Engineer: The target is transcription elongation factor GreA from Staphylococcus, possibly a single domain of it: MTIIKYNLVKQLHLLKLPGDEEESYQIVGSAEADAFKGKISNESPMAKSLIGKKLEDEVRVPLPNGGEINVKIVNIK
The starting binder is a nanobody, numbered sequentially along the chain: QVQLQESGGGLVQAGGSLRLSCAVSGITSGLGRMYWYRQAPGKQRELVAIIAILVPNAYADSAKGRFTISRDNTKNTVYLQMDNLKPEDTAVYYCNAPRRGVEYWGQGTQVTVSS

This is the structural model for those sequences.
């Protein structure tokens, strides 16, 4: 699936489930990663869960602390 | 409506510690991506720390190794633990919560570090 991979330099808008909280990230190569600017490495566990997914998919993603949550892909720009 | 209230500031000697709190009210879901900023007199507001759900916490170079951001979702509160404080950390500290295209800010809490 090329949709999210095609958007490696674009913003992803993710809705945390349950609830209505939204966070925005850009998937980038590892050399460009910068958590301060919301740029996550394409090799990170969260990015690996999202690559290949498309708009409106609900995806189980790992958390930094070892848990998991569900997110919905609500925008890909 | 979302409201943010900072507390925990004060006067402390260099090398000391303070813990700032940011209580968040008016939300219907848990805490999300939250920020601490600071502004010293005559300077631009600068980002100090970021806490998020989906990525690790991040810090400005000036704060790394000395400051720790955390949260307590049962109290809807974000904290900034500041250790080994220096006079250059003197500033008004603000928490910030962008939600649905709107930026919410607290009124700030003064931190003063004497030499």
């Amino acid at each position: 699936m090329t949709i999210i991979k095609y958007n490696l330099v674009k913003q992803l808008h993710l809705l945390k489930l349950p609830g209505d909280e939204e966070e925005s990230y850009q998937i980038v190569g590892s050399a460009e990663a910068d958590a301060f600017k919301g740029k996550i490495s394409n090799e990170s566990p969260m990015a690996k869960s999202l690559i290949g997914k498309k708009l409106e998919d609900e995806v189980r993603v790992p958390l930094p602390n070892g848990g998991e949550i569900n997110v919905k892909i609500v925008n890909i720009k | 409506q979302v409201q943010l209230q900072e507390s925990g500031g004060g006067l402390v000697q260099a090398g000391g510690s303070l813990r700032l709190s940011c209580a968040v009210s008016g939300i219907t879901s848990g805490l999300g991506r939250m920020y601490w900023y600071r502004q010293a007199p005559g300077k631009q507001r600068e980002l100090v720390a970021i806490i998020a759900i989906l990525v690790p916490n991040a810090y400005a170079d000036s704060a790394k190794g000395r400051f720790t951001i955390s949260r307590d979702n049962t109290k809807n509160t974000v904290y900034l633990q500041m250790d080994n404080l220096k006079p250059e950390d003197t500033a008004v500290y603000y928490c910030n919560a962008p939600r649905r295209g709107v930026e919410y800010w607290g009124q700030g809490t003064q931190v003063t570090v004497s030499s």
Where does it sit?

Analyst: On a surface with two characters. One part is acidic, with target residues Asp20, Glu21 and Glu23. The other is largely hydrophobic: Leu14, Tyr25, Met46, Ile69 and Val71 surround the binder's Leu54, while Phe36 meets Leu47, Ile50, Ala58 and Ala60. Binder Ile53 lies against target Lys16, and Arg99 and Arg100 in CDR3 face the acids. Both the structures and the verdicts on binding here are computed, and no experiment backs them.

Engineer: Start with CDR3. What does R100Y do to the starting design?

Analyst: The substitution is predicted to leave binding about unchanged, so the starting design remains the reference. Arg100 lies against target Asp20 and forms a salt bridge with it; Tyr100 keeps no lasting contact with the target. Tyrosine has no positive charge to offer Asp20, yet the prediction hardly moves, which suggests that this salt bridge contributes little by itself.

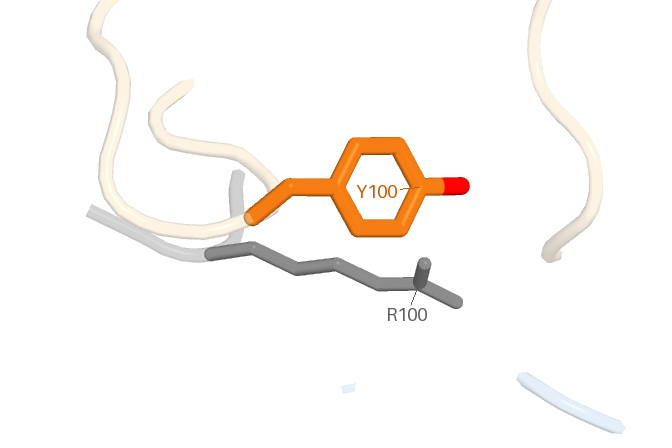
Close-up of R100Y, with the old binder laid onto the new pose, the old side chain in gray and the new one in orange; no target residue is close enough to be drawn. Throughout, dashed lines are the polar contacts of just the one model drawn; the text goes by what most predictions agree on, which may be fewer bonds.

Engineer: Next is a double mutant, L31F + V55T, in CDR1 and CDR2.

Analyst: It is predicted to improve binding, and it becomes the reference. Val55 rests against target Tyr25; Thr55 does the same and adds a hydrogen bond to it. Residue 31 only grazes target Glu21, as leucine or as phenylalanine. Arg99, already bridged to Glu21, gains a salt bridge with Asp20. Threonine's polarity probably helps beside Tyr25, but the two substitutions come together, so neither can be credited alone.

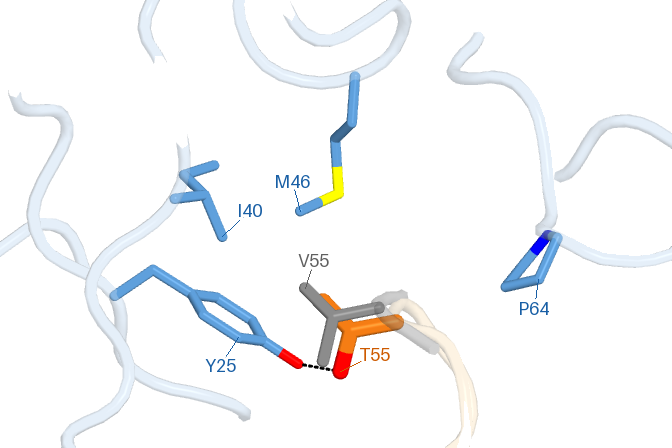
Close-up of V55T, with target residues Tyr25, Ile40, Met46 and Pro64.

Engineer: Leu54 is also in CDR2. What about L54F?

Analyst: This mutant is predicted to impair binding, so the reference stays. Leu54 sits among target residues Leu14, Glu23, Tyr25, Met46 and Val71, and its backbone hydrogen-bonds to Glu23. The model cannot place Phe54 with confidence. A likely reason is size: the aromatic ring may be too bulky for the space leucine fills.

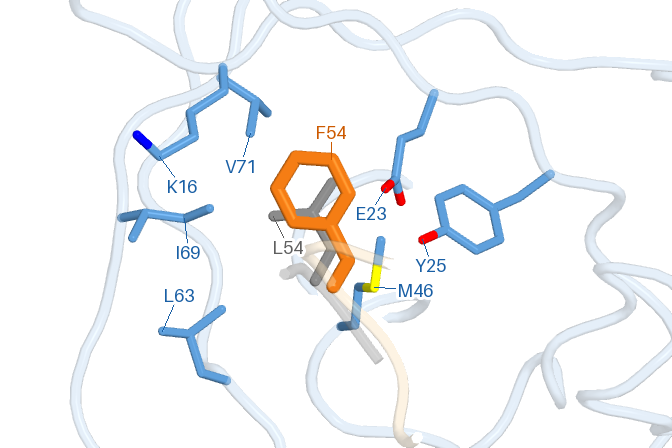
Close-up of L54F, with target residues Lys16, Glu23, Tyr25, Met46, Leu63, Ile69 and Val71.

Engineer: In CDR1, G32R would put a positive charge near the acidic stretch.

Analyst: Even so, G32R is predicted to destabilize the complex, and it is not carried forward. In the reference, the backbone of Gly32 hydrogen-bonds to target Glu21. Arg32 has no reliable position in the model. Its charge should suit Glu21, so the penalty more likely comes from putting a long side chain where there was none.

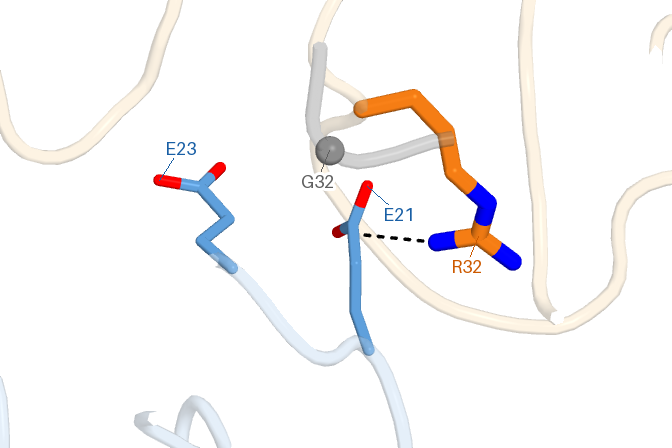
Close-up of G32R, with target residues Glu21 and Glu23.

Engineer: Try a different residue there, together with a change in CDR2: G32N + T55W.

Analyst: Binding is predicted to be strongly impaired, and the reference holds. Gly32 gives up its backbone hydrogen bond to target Glu21, and Thr55 its hydrogen bond and packing with Tyr25; neither replacement is placed with confidence. Both new side chains are larger than the old ones, which may be the trouble, but the pair does not show which one does the damage.

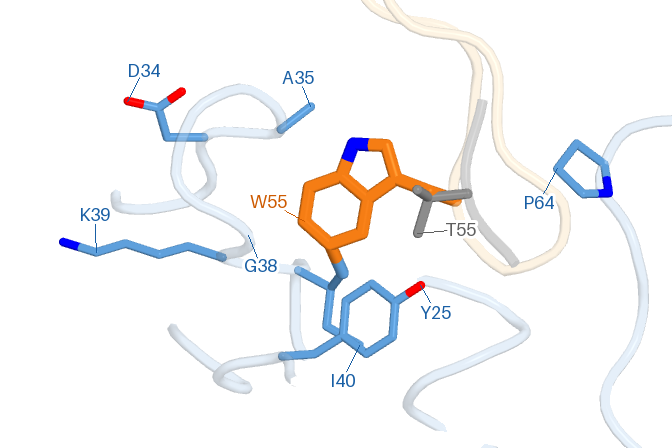
Close-up of T55W, with target residues Tyr25, Asp34, Ala35, Gly38, Lys39, Ile40 and Pro64.

Engineer: Back to CDR3, with a reversal of charge: R99E.

Analyst: The predicted effect on binding is close to nil, and the reference is kept. Arg99 bridges target Asp20 and Glu21, whereas Glu99 merely brushes Ser24. Binder Ile53 picks up packing against Glu21. A negative charge beside acids ought to cost something, so the contacts do not really explain this result; the gain at Ile53 may offset part of the loss.

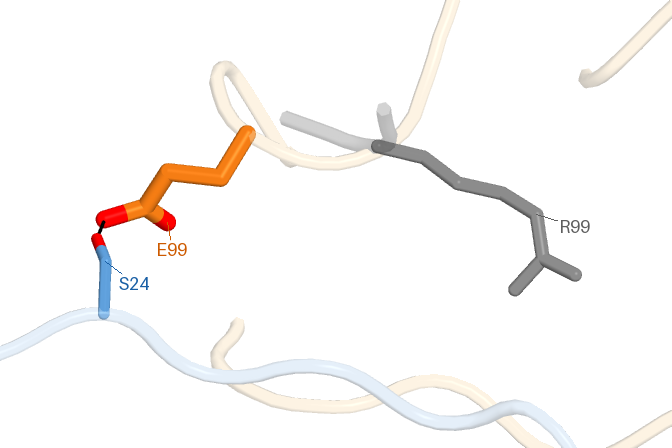
Close-up of R99E, with the old binder laid onto the new pose and target residue Ser24.

Engineer: Arg33 in CDR1 also faces an acid. What happens with R33Q?

Analyst: R33Q is predicted to improve binding by a wide margin, and it is the new reference. Arg33 lies against target Glu23. Gln33 stays against Glu23, and its side chain also hydrogen-bonds to the backbone of Ser24. Nearby, Ile53 now touches Glu21, and Ala58 touches Ala35. The inference is that an uncharged polar side chain suits this spot better than a positive one, despite the acid next to it.

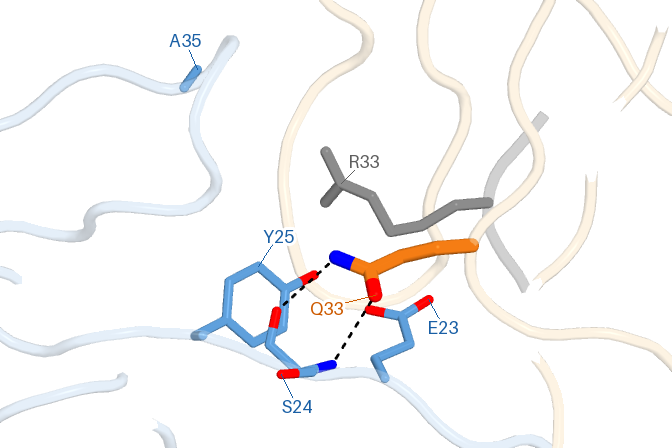
Close-up of R33Q, with target residues Glu23, Ser24, Tyr25 and Ala35.

Engineer: Position 54 again, this time with a smaller residue: L54V.

Analyst: The complex is predicted to be strongly destabilized, so this mutant is dropped. Val54 keeps the backbone hydrogen bond to target Glu23 and still meets Tyr25, Met46 and Ile69, but it loses Leu14, Val71 and the packing against Glu23. Valine is probably too small to fill the space that leucine occupies.

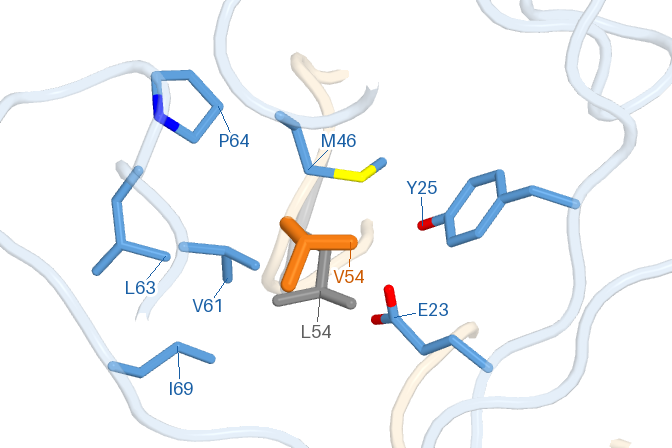
Close-up of L54V, with target residues Glu23, Tyr25, Met46, Val61, Leu63, Pro64 and Ile69.

Engineer: Now a pair across CDR1 and CDR3, G30A + R100P.

Analyst: This one is predicted to impair binding severely, and the reference does not change. Residue 30 skims target Glu21 before and after. Arg100 loses its packing and salt bridge with Asp20, Pro100 makes only slight contact with His13 and Glu22, and Arg99 also lets go of Asp20. Lost charge pairing may contribute, but it cannot be the whole story, because R100Y lost the Arg100 bridge at no clear cost. The pair leaves the cause open.

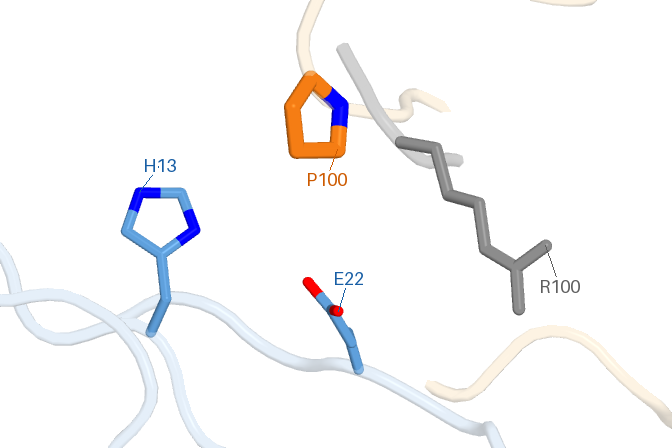
Close-up of R100P, with the old binder laid onto the new pose and target residues His13 and Glu22.

Engineer: Does position 33 accept an aromatic residue, as in Q33Y?

Analyst: Not according to the prediction, which has binding falling sharply; Gln33 stays. Glutamine's contact with target Glu23 and its hydrogen bond to the backbone of Ser24 have no dependable replacement, since the model is unsure where Tyr33 goes. Tyrosine is polar too, so its bulky ring is the more likely problem.

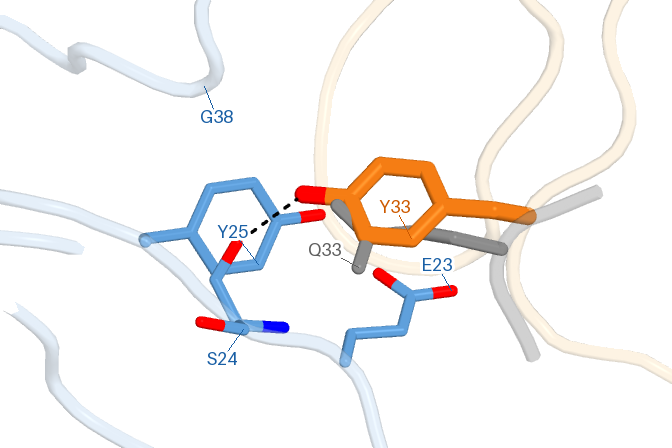
Close-up of Q33Y, with target residues Glu23, Ser24, Tyr25 and Gly38.

Engineer: What about S29F, also in CDR1?

Analyst: S29F is predicted to destabilize the complex strongly, so it goes no further. Ser29 hydrogen-bonds to target Asp20, while Phe29 just grazes Glu21. Thr28 and Phe31 gain contacts with Glu21, and Phe31 also reaches Lys16. Against that, Ile53 loses both Lys16 and Glu21, and Arg100 loses its salt bridge with Asp20. Phenylalanine's side chain cannot hydrogen-bond to an acid as serine's can, which probably accounts for part of the drop.

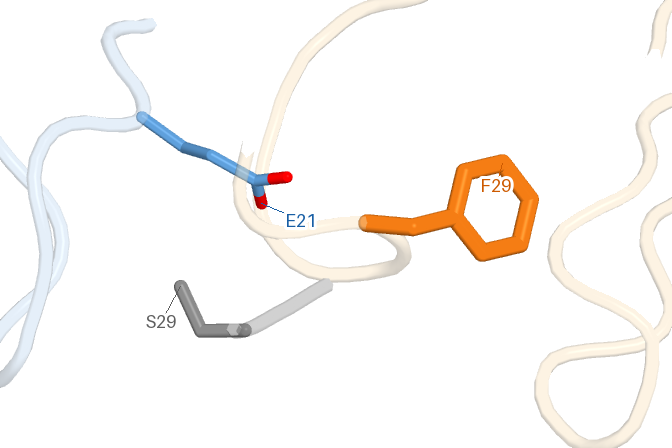
Close-up of S29F, with the old binder laid onto the new pose and target residue Glu21.

Engineer: Two CDR2 positions together: I53V + T55V.

Analyst: Binding is predicted to suffer badly, and the reference stands. Val53 keeps its contact with target Lys16 and its backbone hydrogen bond to Glu23, but not the packing against Glu21. Val55 still lies against Tyr25 without the hydrogen bond that Thr55 makes. One substitution trims hydrophobic bulk and the other removes polarity; either could matter, and the pair cannot separate them.

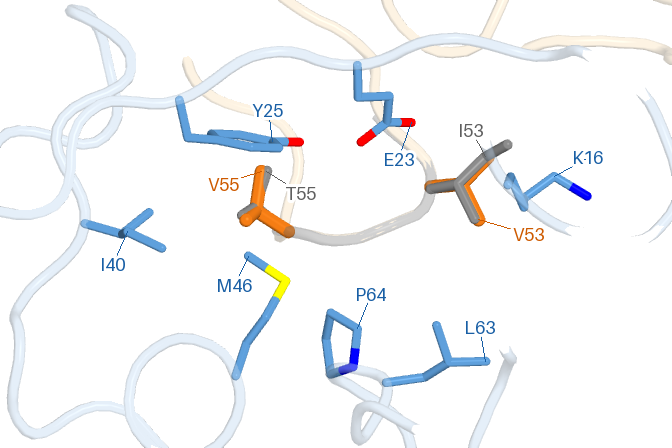
Close-up of I53V + T55V, with target residues Lys16, Glu23, Tyr25, Ile40, Met46, Leu63 and Pro64.

Engineer: And Q33Y + P56H?

Analyst: That mutant is predicted to impair binding severely, and it is set aside. Gln33 loses the same contacts with target Glu23 and Ser24 as before, and Pro56 loses its packing against Pro64. Neither new side chain has a confident position. Q33Y alone already gives a drop of this kind against the same reference, so bulk at position 33 may be enough to explain it, and the effect of P56H stays unknown.

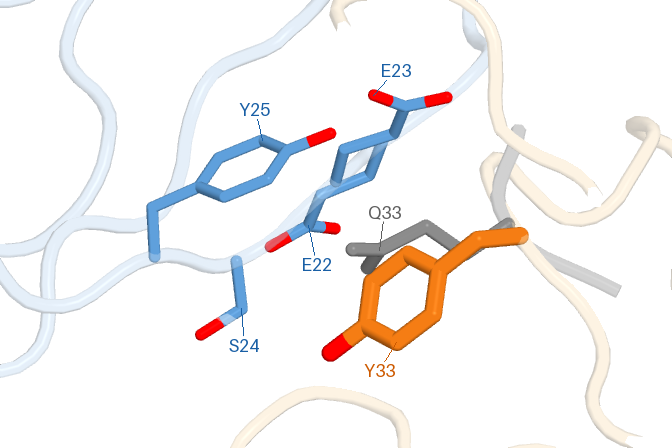
Close-up of Q33Y from the Q33Y + P56H mutant, with target residues Glu22, Glu23, Ser24 and Tyr25.

Engineer: Ala58 is at the edge of CDR2. What does A58V do?

Analyst: A58V is predicted to stabilize the complex, and it takes over as the reference. Val58 touches the same target residues as Ala58, namely Ala35 and Phe36. Arg100 no longer rests against Asp20, though its salt bridge remains. Valine is larger and still hydrophobic, so it probably covers Phe36 more fully.

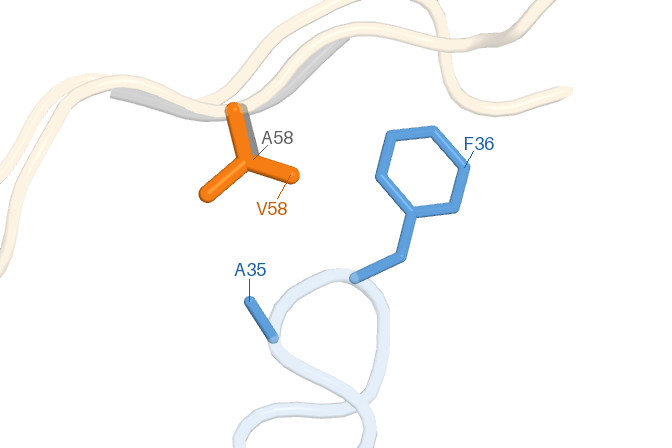
Close-up of A58V, with target residues Ala35 and Phe36.

Engineer: Two isoleucines become leucines in I50L + I53L.

Analyst: The prediction is weaker binding, so both isoleucines remain. Leu50 still meets target Phe36. Leu53 keeps the backbone hydrogen bond to Glu23 and touches Glu21 and Glu23, but leaves Lys16. Gln33 gains a backbone hydrogen bond to Glu23, while Leu54 loses its packing there. Leucine matches isoleucine in size and polarity, so shape may be what counts, at one position or both.

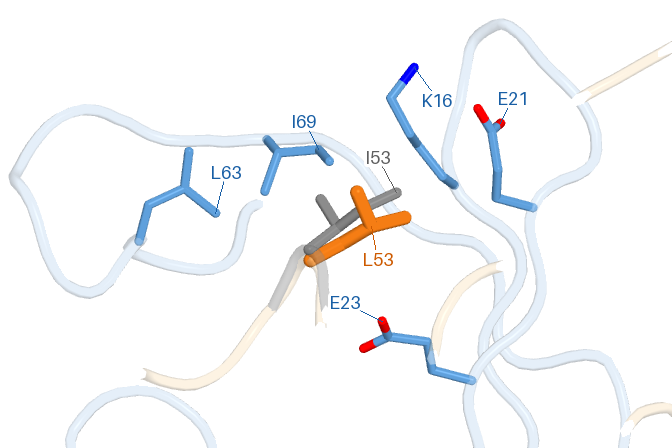
Close-up of I53L, with target residues Lys16, Glu21, Glu23, Leu63 and Ile69.

Engineer: Position 54 once more, with its neighbour: L54V + P56S.

Analyst: Once again the complex is predicted to be destabilized, and the reference is unchanged. Val54 keeps target Tyr25, Met46, Ile69 and the backbone hydrogen bond to Glu23, but loses Leu14, Val71 and the packing on Glu23. Ser56 has only a faint contact with Pro64, where Pro56 packs properly. The smaller valine is a likely contributor, given L54V alone; the share due to P56S is unclear.

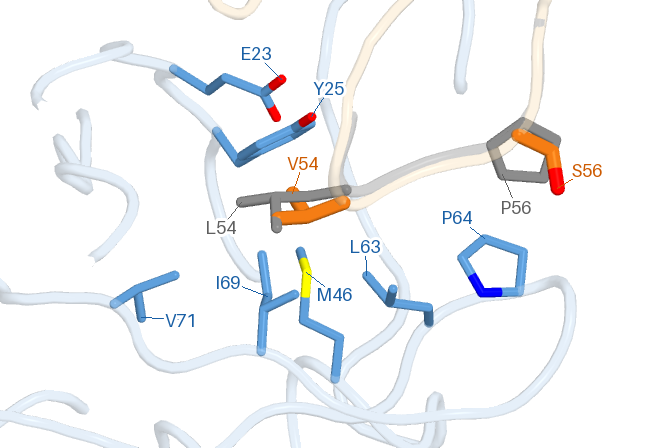
Close-up of L54V + P56S, with target residues Glu23, Tyr25, Met46, Leu63, Pro64, Ile69 and Val71.

Engineer: What if Ile53 becomes polar, with I53T?

Analyst: I53T is predicted to impair binding, and Ile53 is retained. Thr53 still touches target Lys16 and keeps the backbone hydrogen bond to Glu23, but its contact with Glu21 is gone. Threonine is smaller and less hydrophobic than isoleucine, which probably weakens the packing here.

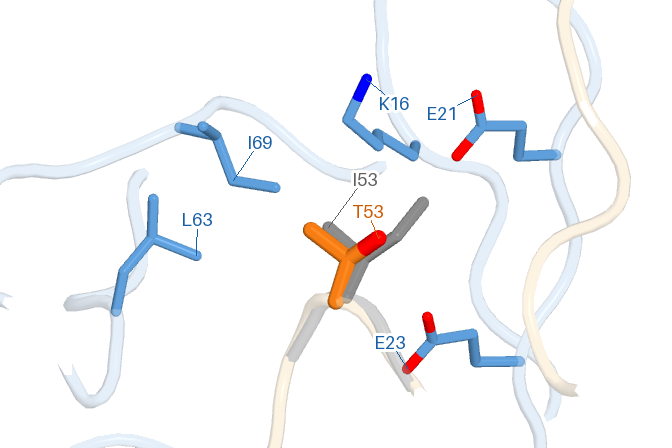
Close-up of I53T, with target residues Lys16, Glu21, Glu23, Leu63 and Ile69.

Engineer: And the CDR1 pair F31Y + Q33N?

Analyst: A large loss of binding is predicted, and the reference is not replaced. Phe31 has little contact to lose, only a light touch on target Glu21. Gln33 has more: its packing on Glu23 and its hydrogen bond to the backbone of Ser24. Neither Tyr31 nor Asn33 is placed with confidence. Asparagine is polar but shorter than glutamine, so it may not reach as well, though the pair does not isolate that.

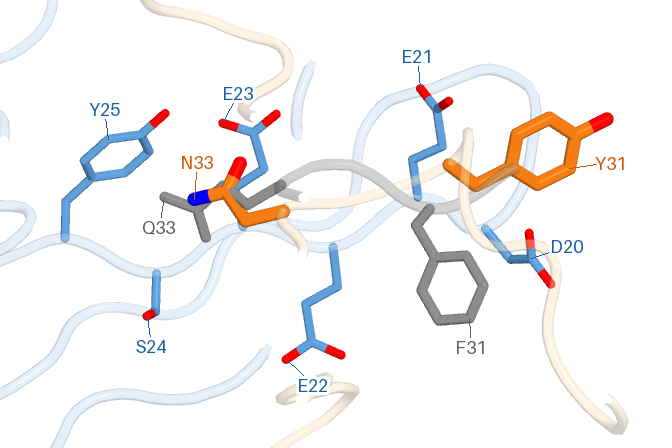
Close-up of F31Y + Q33N, with target residues Asp20, Glu21, Glu22, Glu23, Ser24 and Tyr25.

Engineer: Which design is best overall, and how does it compare with the start?

Analyst: The A58V mutant, which carries L31F, V55T, R33Q and A58V together. Its binding is predicted to be far better than that of the starting design, and its modelled interface is confident. Its sequence is: QVQLQESGGGLVQAGGSLRLSCAVSGITSGFGQMYWYRQAPGKQRELVAIIAILTPNVYADSAKGRFTISRDNTKNTVYLQMDNLKPEDTAVYYCNAPRRGVEYWGQGTQVTVSS

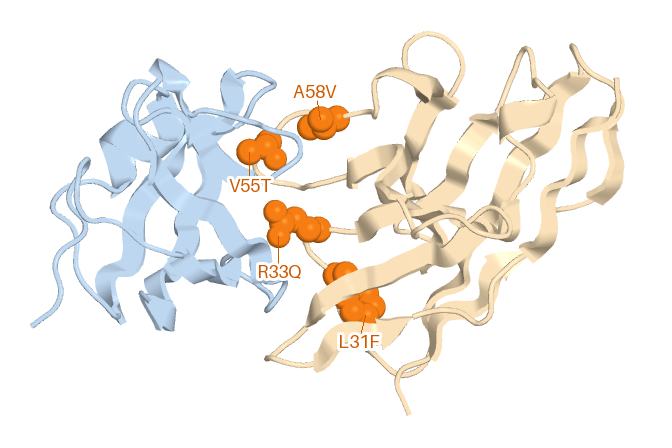
The whole final complex, with the target in pale blue, the binder in pale orange and the side chains that differ from the start as orange spheres.

Engineer: So what does this target want from a binder?

Analyst: The predictions favor a hydrophobic CDR2 centred on Leu54, set among target residues Leu14, Tyr25, Met46, Ile69 and Val71. Phenylalanine and valine both do worse there, so leucine's size seems to matter. Position 53 favors isoleucine: threonine alone is worse, as are the pairs containing valine or leucine. Position 58 favors valine over alanine against Phe36. Threonine at 55 looks suitable beside Tyr25, though it was only ever changed alongside another residue.

In CDR1, position 33 favors glutamine, which is uncharged, polar and long enough to reach the backbone of Ser24. Arginine and tyrosine are both worse, and asparagine appears only in a poor pair. Serine at 29 is favored for its hydrogen bond to Asp20, and glycine at 32 is best left alone.

The acidic stretch invites positive charge, but the predictions give that limited support. R99E and R100Y change little, R33Q is a clear gain, and G32R is a loss. What they advise against is bulk at 29, 32, 33 or 54, and trimming Leu54 or Ile53. Pro56, which packs on Pro64, was changed only in pairs, so its importance remains open.